How does a protein take hold of a surface where greasy side chains lie beside acidic ones and stretches of exposed backbone? Covering the greasy parts is favorable, but each polar group buried along the way gives up its water and needs a new partner. That is the problem posed by this site on a HAD domain-containing protein from Herbaspirillum.

The target sequence is: MNVLFLDIDGVLNGYRSLIGLGAYPHAVKEDQRERFDWVAVGMIRRVCEECDVSIVLSSSWRIGMDNTHEIANFLDLPIIDKTPYHNDRNSCRGYEIADWLMCNLHERYAIIDDDSDMLPDQKPYFVQTEHKNGMQVEHYLKLRRIFGNPDKSLEKSCNLTFLEGE

Our binder is a nanobody, numbered sequentially along its chain, and it starts as: EVQLQASGGGLVQPGGSLRLSCAASGITSPFQLTSWYRQAPGKQREVVATISKKDSTVYQDSVEGRFTISRDMAKNTVYLQMNSLKPEDTAVYFCNAFLFRGYVEEYWGQGTQVTVSS

Modelled complex:
């Protein structure tokens, strides 16, 4: 099983989509549907389809919403679980992800997030977005490489070089 | 209504084999994931093996090389072939599946007891 740890803010939205769409999304509600970057959502869906990936939600959106299935259904993404929440000032996103990995089966994993709060051994599998843009083509291509299904022709067309598994 | 029915448990001696079956009814599309879990007395439920929609498989370290998860699409059934059984494999085994087709639903089968007695 291949697993993508998915953040929402700074991945499926950002300043680019705020400017173009007029607002940030704060909930998976129909009146906020137009506030998501649906191109970014589509790229995540394509990674999941092409690389046989299921999603584990690592976003702060997983807190206070009883709701992995609600988010999955709204975004039309294969979100099957969420990372545990550590309500501890000394915790970080990386520890929450590590706890999930320790208790659950996986073959390959990747993390997509705009924050840098990952553990050192997670960094080779971490695709960091910039909050201003959210998910872009270079992040899609890197995810495909991490999952062992690179799009080499598109990588060449985009003039991109990746450190892992070149 | 989607239902999972787990079967094939029993009593075996160490070194023996069993084949567990997880038969699905009421589905219109393949599961995104199907997994076997087990729970020994006094322990937490743990995942043993998983098979993806594209037949990619992963195993818990303690069973890799001894257990094989497989799928028969015509019968909507996932199997766990358990070989070289050890007393520590004694548990109730459960099948779990995720269906994804514009929404996600999770299903659990009833448990089937596996006992490996020396």
């Amino acid at each position: 099983m291949n697993v993508l740890f998915l953040d929402i803010d700074g991945v499926l939205n950002g300043y680019r989509s705020l400017i173009g769409l007029g607002a940030y999304p704060h909930a998976v509600k129909e009146d906020q549907r137009e506030r998501f970057d649906w191109v970014a959502v589509g790229m995540i869906r394509r990674v999941c389809e092409e690389c046989d990936v299921s999603i584990v939600l690592s976003s702060s959106w997983r807190i206070g919403m009883d709701n992995t299935h609600e988010i999955a259904n709204f975004l039309d993404l294969p979100i099957i679980d969420k990372t545990p929440y550590h309500n501890d000032r000394n915790s970080c996103r990386g520890y929450e992800i590590a706890d999930w990995l320790m208790c659950n089966l996986h073959e390959r994993y990747a993390i997509i997030d705009d924050d840098s709060d990952m553990l050192p051994d997670q960094k080779p599998y971490f695709v960091q977005t910039e909050h201003k843009n959210g998910m872009q083509v270079e992040h899609y291509l890197k995810l495909r490489r991490i999952f062992g299904n690179p799009d080499k022709s598109l990588e060449k067309s985009c003039n991109l070089t990746f450190l892992e598994g070149e | 209504e989607v239902q999972l029915q787990a079967s094939g448990g029993g009593l075996v001696q160490p070194g023996g084999s069993l084949r567990l079956s997880c038969a699905a009814s009421g589905i219109t599309s393949p599961f995104q994931l199907t997994s076997w879990y087990r729970q020994a007395p006094g322990k937490q439920r743990e995942v043993v093996a998983t098979i993806s929609k594209k037949d990619s498989t992963v195993y818990q370290d303690s069973v890799e090389g001894r257990f094989t998860i497989s799928r028969d699409m015509a019968k909507n059934t996932v199997y766990l072939q358990m070989n070289s059984l050890k007393p520590e494999d004694t548990a109730v085994y459960f099948c779990n599946a995720f269906l994804f087709r514009g929404y996600v639903e999770e299903y659990w089968g009833q448990g089937t007891q596996v006992t490996v007695s020396s």

All structures here are computed, as is every verdict on whether binding rises, falls or holds steady. Each variant is compared with the parent, the best design up to that point.

In CDR1, the first binding loop, the binder's Gln32 hydrogen-bonds to Ser54 on a target strand. Before I put Q32Y on the order sheet, tell me: does it hurt binding? No, it is predicted to help. The tyrosine hydrogen-bonds to the backbone of the target's Val53 and rests against Ser54 and Pro78, so it probably gains by covering more surface while still offering a polar tip. Q32Y joins the parent.

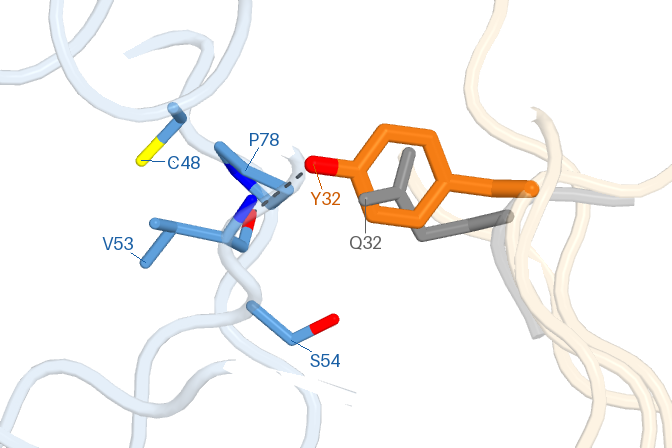
Q32Y beside the target's Val53, Ser54 and Pro78, with the old side chain in gray, the new one in orange and target residues in blue. These views use one predicted model apiece and draw its polar contacts as dashes; some don't hold up in repeat predictions, and the text doesn't count them.

The binder's Phe98, in CDR3, lies against the target's Ile80. If we introduced F98L, should we expect the binder to improve? No, expect a steep decline. The model no longer places the nanobody reliably on the target. Leucine is hydrophobic too, so the ring's reach or flat shape is probably what is missed.

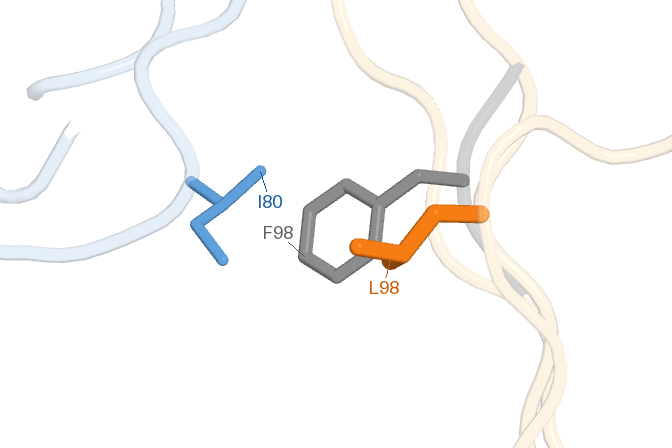
F98L near the target's Ile80.

Our new Tyr32 contacts the target's Val53, Ser54 and Pro78, while the binder's Lys54, in CDR2, hydrogen-bonds to the backbone of the target's Glu49 and leans on Asp52. Do Y32K and K54R together weaken the interaction? Yes, the predicted loss is large, and no dependable binding arrangement emerges. Burying a charge beside Pro78 could be costly, but we cannot divide the blame between two simultaneous substitutions.

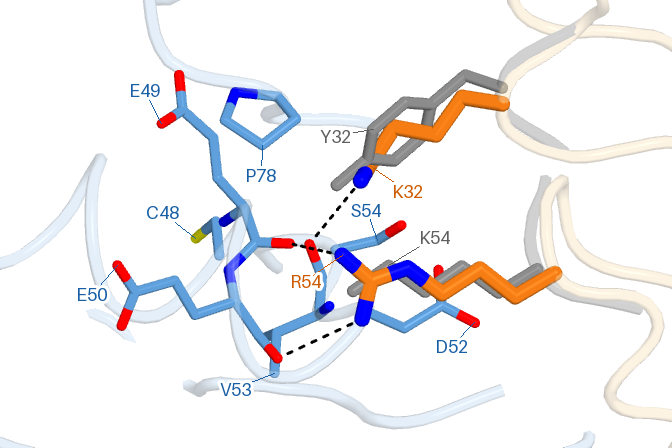
Y32K and K54R with the target's Glu49, Asp52, Val53, Ser54 and Pro78.

Phe100, in the binder's CDR3, covers the target's loop residues Asp76, Leu77 and Pro78. Would ordering F100R cost us binding? Yes, predicted binding suffers badly, and the complex becomes uncertain. Arginine could in principle pair with Asp76, but a flexible, charged chain seems a poor replacement for a ring over leucine and proline.

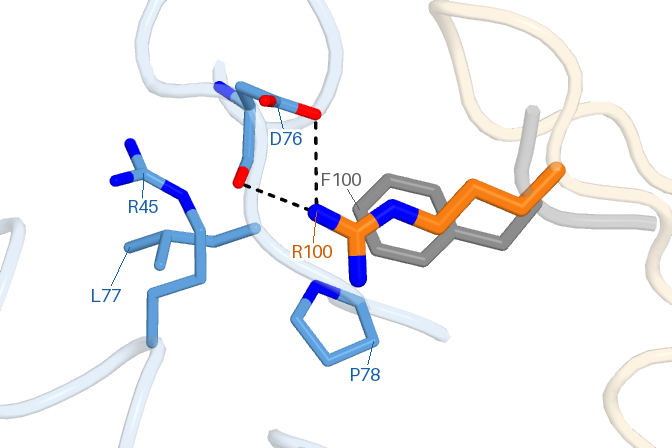
F100R with the target's Arg45, Asp76, Leu77 and Pro78.

Return to the binder's Tyr32, whose hydrogen bond reaches the target's Val53 backbone. Should we expect an improvement from Y32F, which removes only the hydroxyl? No, expect a decline. The ring now touches the target's Pro78 and Ile80 without that bond, although the binder's Lys54 gains one to the target's Glu50 backbone. The hydroxyl may help seat this particular ring, which does not mean every side chain here needs a hydrogen bond.

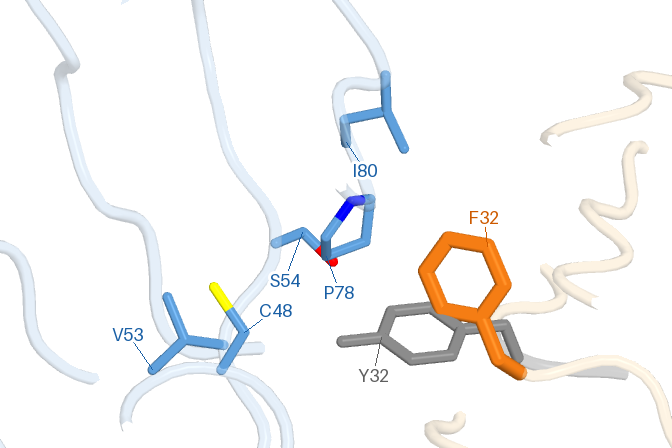
Y32F with the target's Val53, Ser54, Pro78 and Ile80.

Does F100N weaken the interaction, given that the binder's Phe100 spans the target's Asp76, Leu77 and Pro78? Yes, it weakens it greatly in the prediction, leaving no trustworthy model of the complex. Asparagine is short and polar, and presumably cannot cover the surface that the ring did.

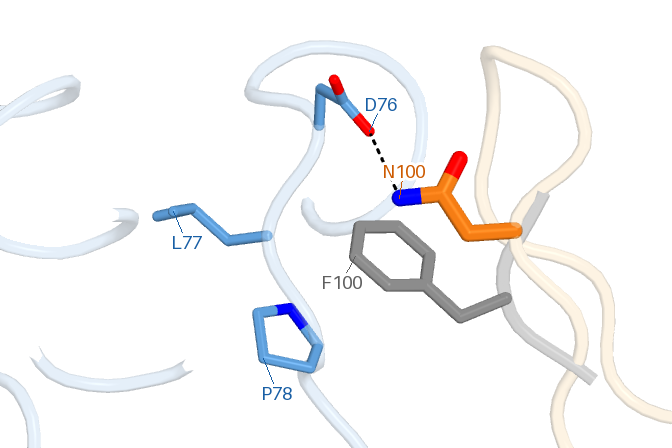
F100N beside the target's Asp76, Leu77 and Pro78.

The binder's Tyr103, in CDR3, touches Asn73 on a target helix, and Tyr32 still bonds to the target's Val53. Before I order Y32F with Y103R, does the pair hurt binding? Yes, binding is predicted to suffer. Phe32 again lies against the target's Pro78 and Ile80, while Arg103 keeps the Asn73 contact. Since Y32F alone is also a setback, it may be explanation enough, and the arginine evidently does not rescue it.

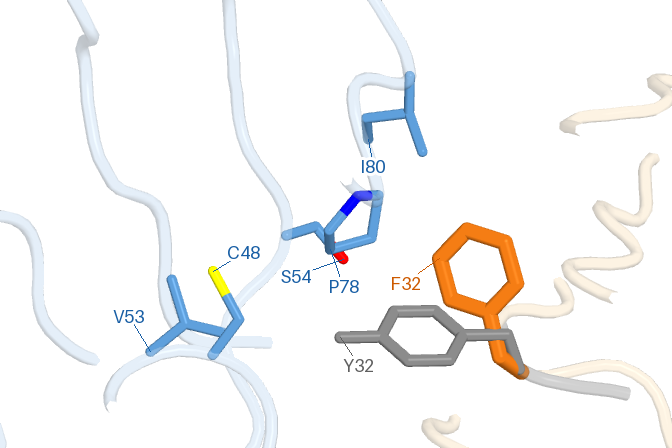
Y32F, one substitution of the pair, with the target's Val53, Ser54, Pro78 and Ile80.

Next door to Tyr32, the binder's Leu33 rests on the target's Met1. If we introduced L33S, should the binder improve? No, expect a severe drop, with no convincing placement on the target. Serine is small and polar, so it likely leaves a gap where two hydrophobic side chains met.

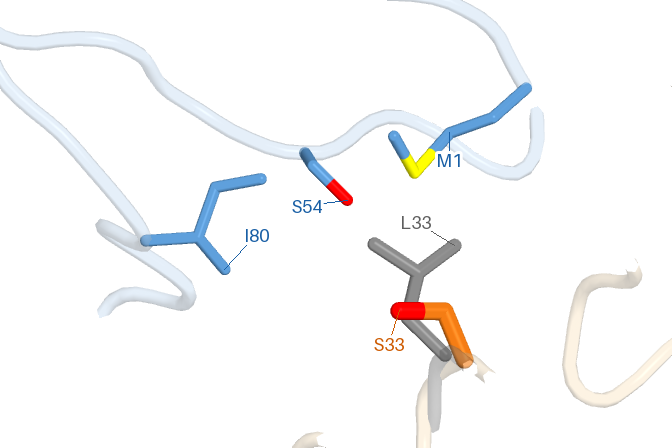
L33S near the target's Met1, Ser54 and Ile80.

The binder's Thr28 makes no lasting contact with the target, and its Ser52, in CDR2, hydrogen-bonds to the target's Asp52. Do T28D and S52T together weaken the interaction? No, the modelled interaction tightens. Thr52 keeps the hydrogen bond and also nestles against the target's Met1 and Asp52, while Asp28 has no regular partner. Threonine's extra methyl group is a plausible cause, but neither substitution is tested alone. Both go into the parent.

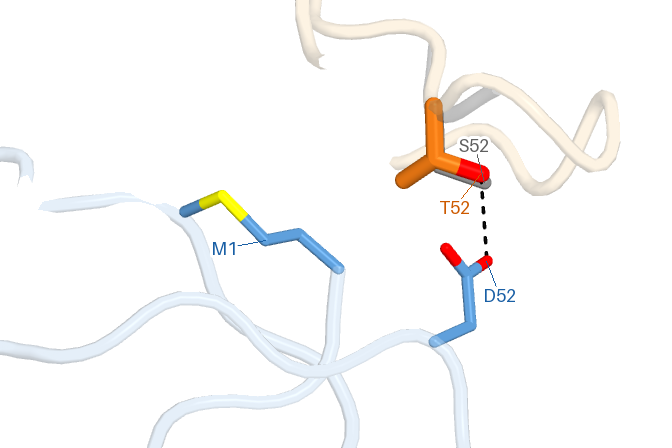
S52T with the target's Met1 and Asp52.

Consider again the binder's Phe100, lying across the target's Asp76, Leu77 and Pro78. If F100Y goes on the order sheet, does binding suffer? No, the prediction is that it benefits. Tyrosine retains those contacts and adds hydrogen bonds to both the side chain and the backbone of Asp76. The likely lesson is to keep the ring and add a polar group where a partner is waiting. F100Y is carried forward.

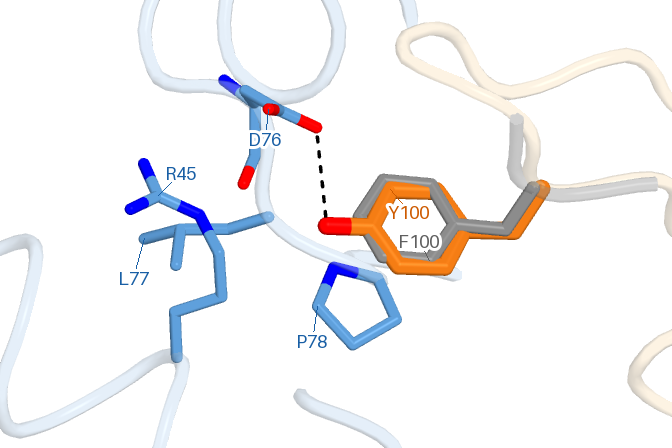
F100Y with the target's Arg45, Asp76, Leu77 and Pro78.

The binder's Tyr103 has the target's Asn73 as its partner. Should we expect Y103T to improve things? No, expect no meaningful change. The much smaller threonine still reaches Asn73, which suggests that this contact does not need a ring. The parent keeps its tyrosine.

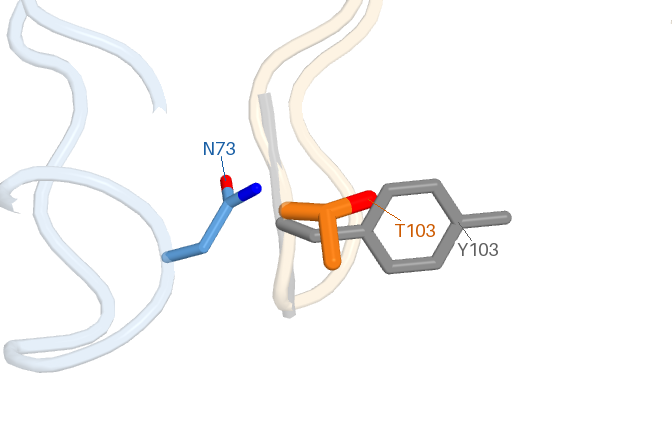
Y103T next to the target's Asn73.

Phe31, in the binder's CDR1, has no consistent contact with the target. Does F31P weaken the interaction? No, the computed interaction is essentially unaffected. Proline stays clear of the target too, while the binder's Phe98 picks up the target's Ile79 and its Tyr103 loses Asn73. Those small shifts may cancel, and the parent stands.

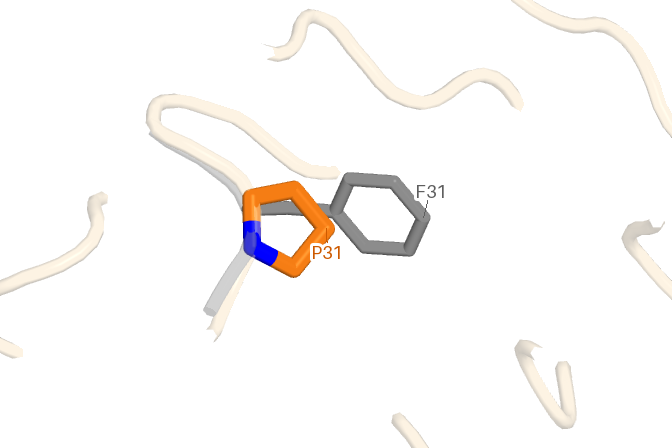
F31P, with no target residue close enough to be drawn.

The binder's Tyr100 now bonds to the target's Asp76 and covers Leu77 and Pro78. Before I order Y100L, does it hurt binding? Yes, predicted binding falls sharply. Leucine only grazes Pro78 and loses the hydrogen bonds, and a new contact between the binder's Val58 and the target's His106 does not compensate. Taken with the arginine and asparagine variants, this points to a need for an aromatic ring.

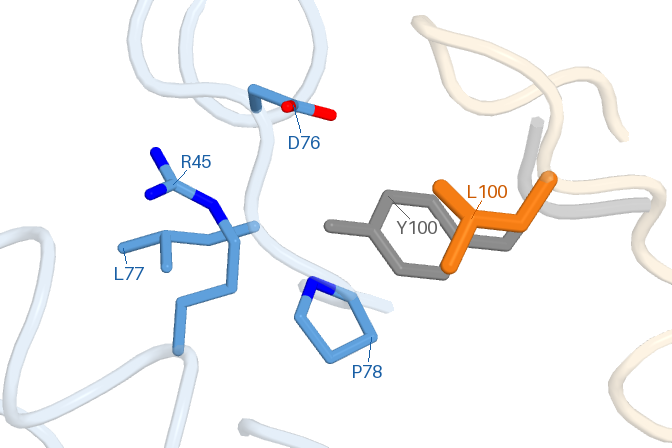
Y100L with the target's Asp76, Leu77 and Pro78.

If we introduced Y32R, replacing the binder's tyrosine where it meets the target's Val53, Ser54 and Pro78, should we expect an improvement? No, expect a major decline, and the model cannot settle on a complex. The target's Asp52 is nearby, yet a positive charge appears unwelcome in this partly nonpolar spot, consistent with the variant that carried Y32K.

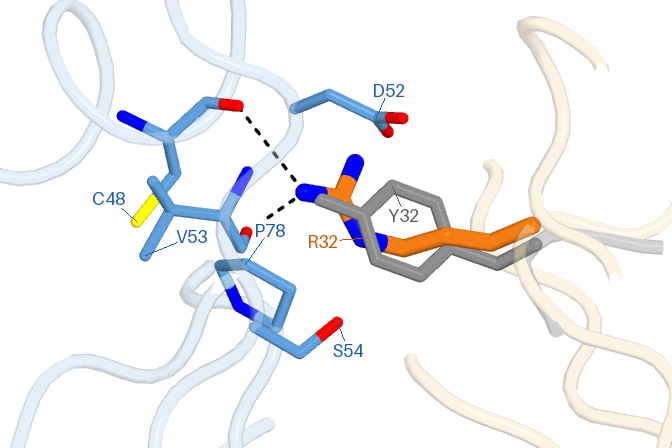
Y32R with the target's Asp52, Val53, Ser54 and Pro78.

Does Y32L weaken the interaction, when the binder's Tyr32 offers both a bond to the target's Val53 and contact with Ser54 and Pro78? No, predicted binding is about the same. Leucine touches only Pro78, so neither the ring nor the hydrogen bond is indispensable. The contacts do not explain why leucine holds up when phenylalanine does not. Tyr32 stays in the parent.

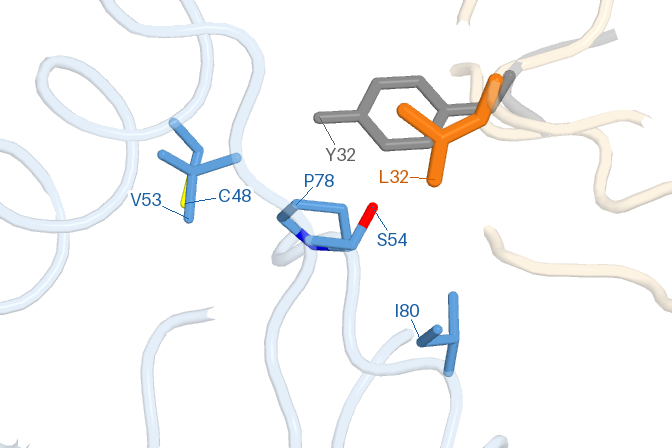
Y32L with the target's Val53, Ser54, Pro78 and Ile80.

Back in CDR3, the binder's Phe98 sits on the target's Ile80. Would ordering F98H hurt binding? Yes, the prediction is a loss, though milder than with leucine. Histidine maintains the Ile80 contact. A flat ring may be enough to preserve the arrangement, while a smaller, more polar one makes a poorer partner for isoleucine.

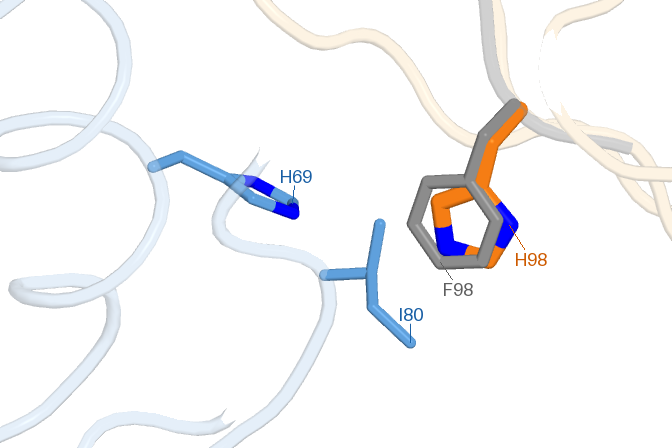
F98H with the target's His69 and Ile80.

The binder's Tyr59, in CDR2, just brushes the target's Leu105. If we introduced Y59W, should the binder improve? No, expect little difference. Tryptophan makes the same glancing contact, so its added bulk probably finds nothing more to cover. The parent is unchanged.

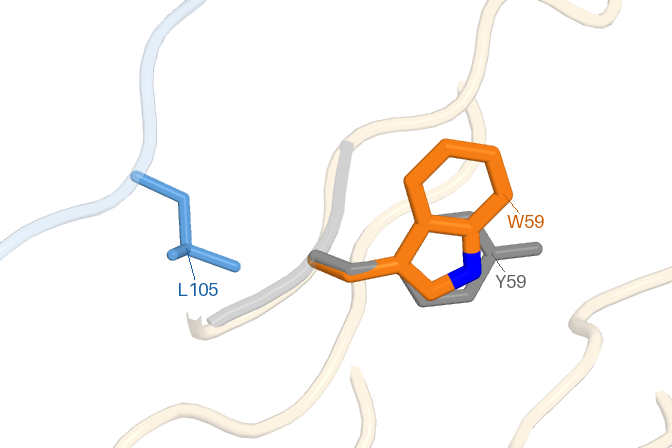
Y59W near the target's Leu105.

The binder's Tyr32 engages the target's Val53, Ser54 and Pro78, and its Phe98 meets Ile80. Do Y32F and F98W together weaken the interaction? Yes, the modelled interaction is weaker. Phe32 touches the target's Ser54 and Pro78 without the hydrogen bond, while Trp98 reaches His69 as well as Ile80. That wider contact does not offset the cost already seen for Y32F, and tryptophan's own effect remains unknown.

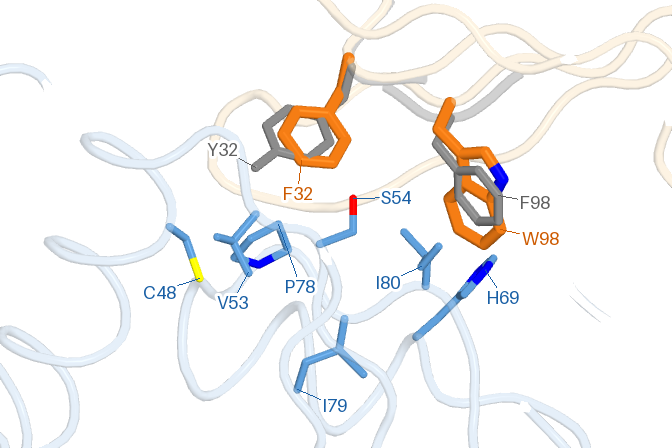
Y32F and F98W with the target's Val53, Ser54, His69, Pro78 and Ile80.

The best design overall therefore carries T28D, Q32Y, S52T and F100Y. It is predicted to bind far better than the starting nanobody, with a confidently modelled interface.

Its sequence is: EVQLQASGGGLVQPGGSLRLSCAASGIDSPFYLTSWYRQAPGKQREVVATITKKDSTVYQDSVEGRFTISRDMAKNTVYLQMNSLKPEDTAVYFCNAFLYRGYVEEYWGQGTQVTVSS

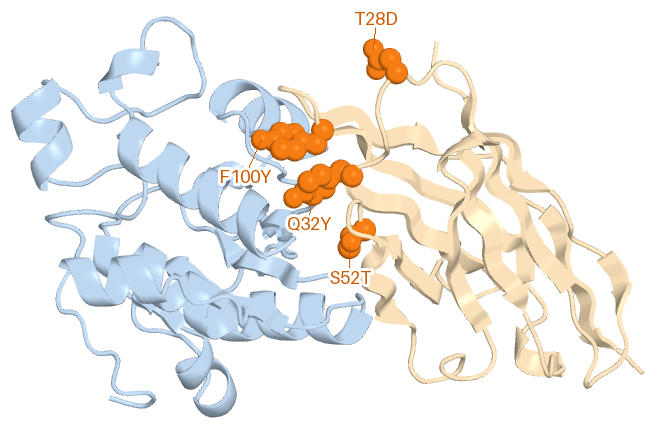
The final complex, with the target in pale blue, the binder in pale orange and the side chains that differ from the start as orange spheres.

So what does this target want from a binder? The predictions favor hydrophobic cover for its Met1, Pro78 and Ile80, with hydrogen bonds around that patch. On the binder, this means an aromatic ring at 100, preferably tyrosine to engage the target's Asp76, along with phenylalanine at 98, leucine at 33, and tyrosine or leucine at 32. Threonine at 52, favored in company with Asp28, bonds to the target's Asp52.

The binder's Lys54, Ser56 and Val104 supply further modelled hydrogen bonds, and its Val47 and Val58 cover the target's Leu105, though none of these is varied alone. Binder positions 31, 59 and 103 tolerate the single substitutions tried. The predictions argue against positive charge at 32 or 100, phenylalanine at 32, and smaller or non-aromatic replacements for the rings at 98 and 100, and against trading Leu33 for something small and polar.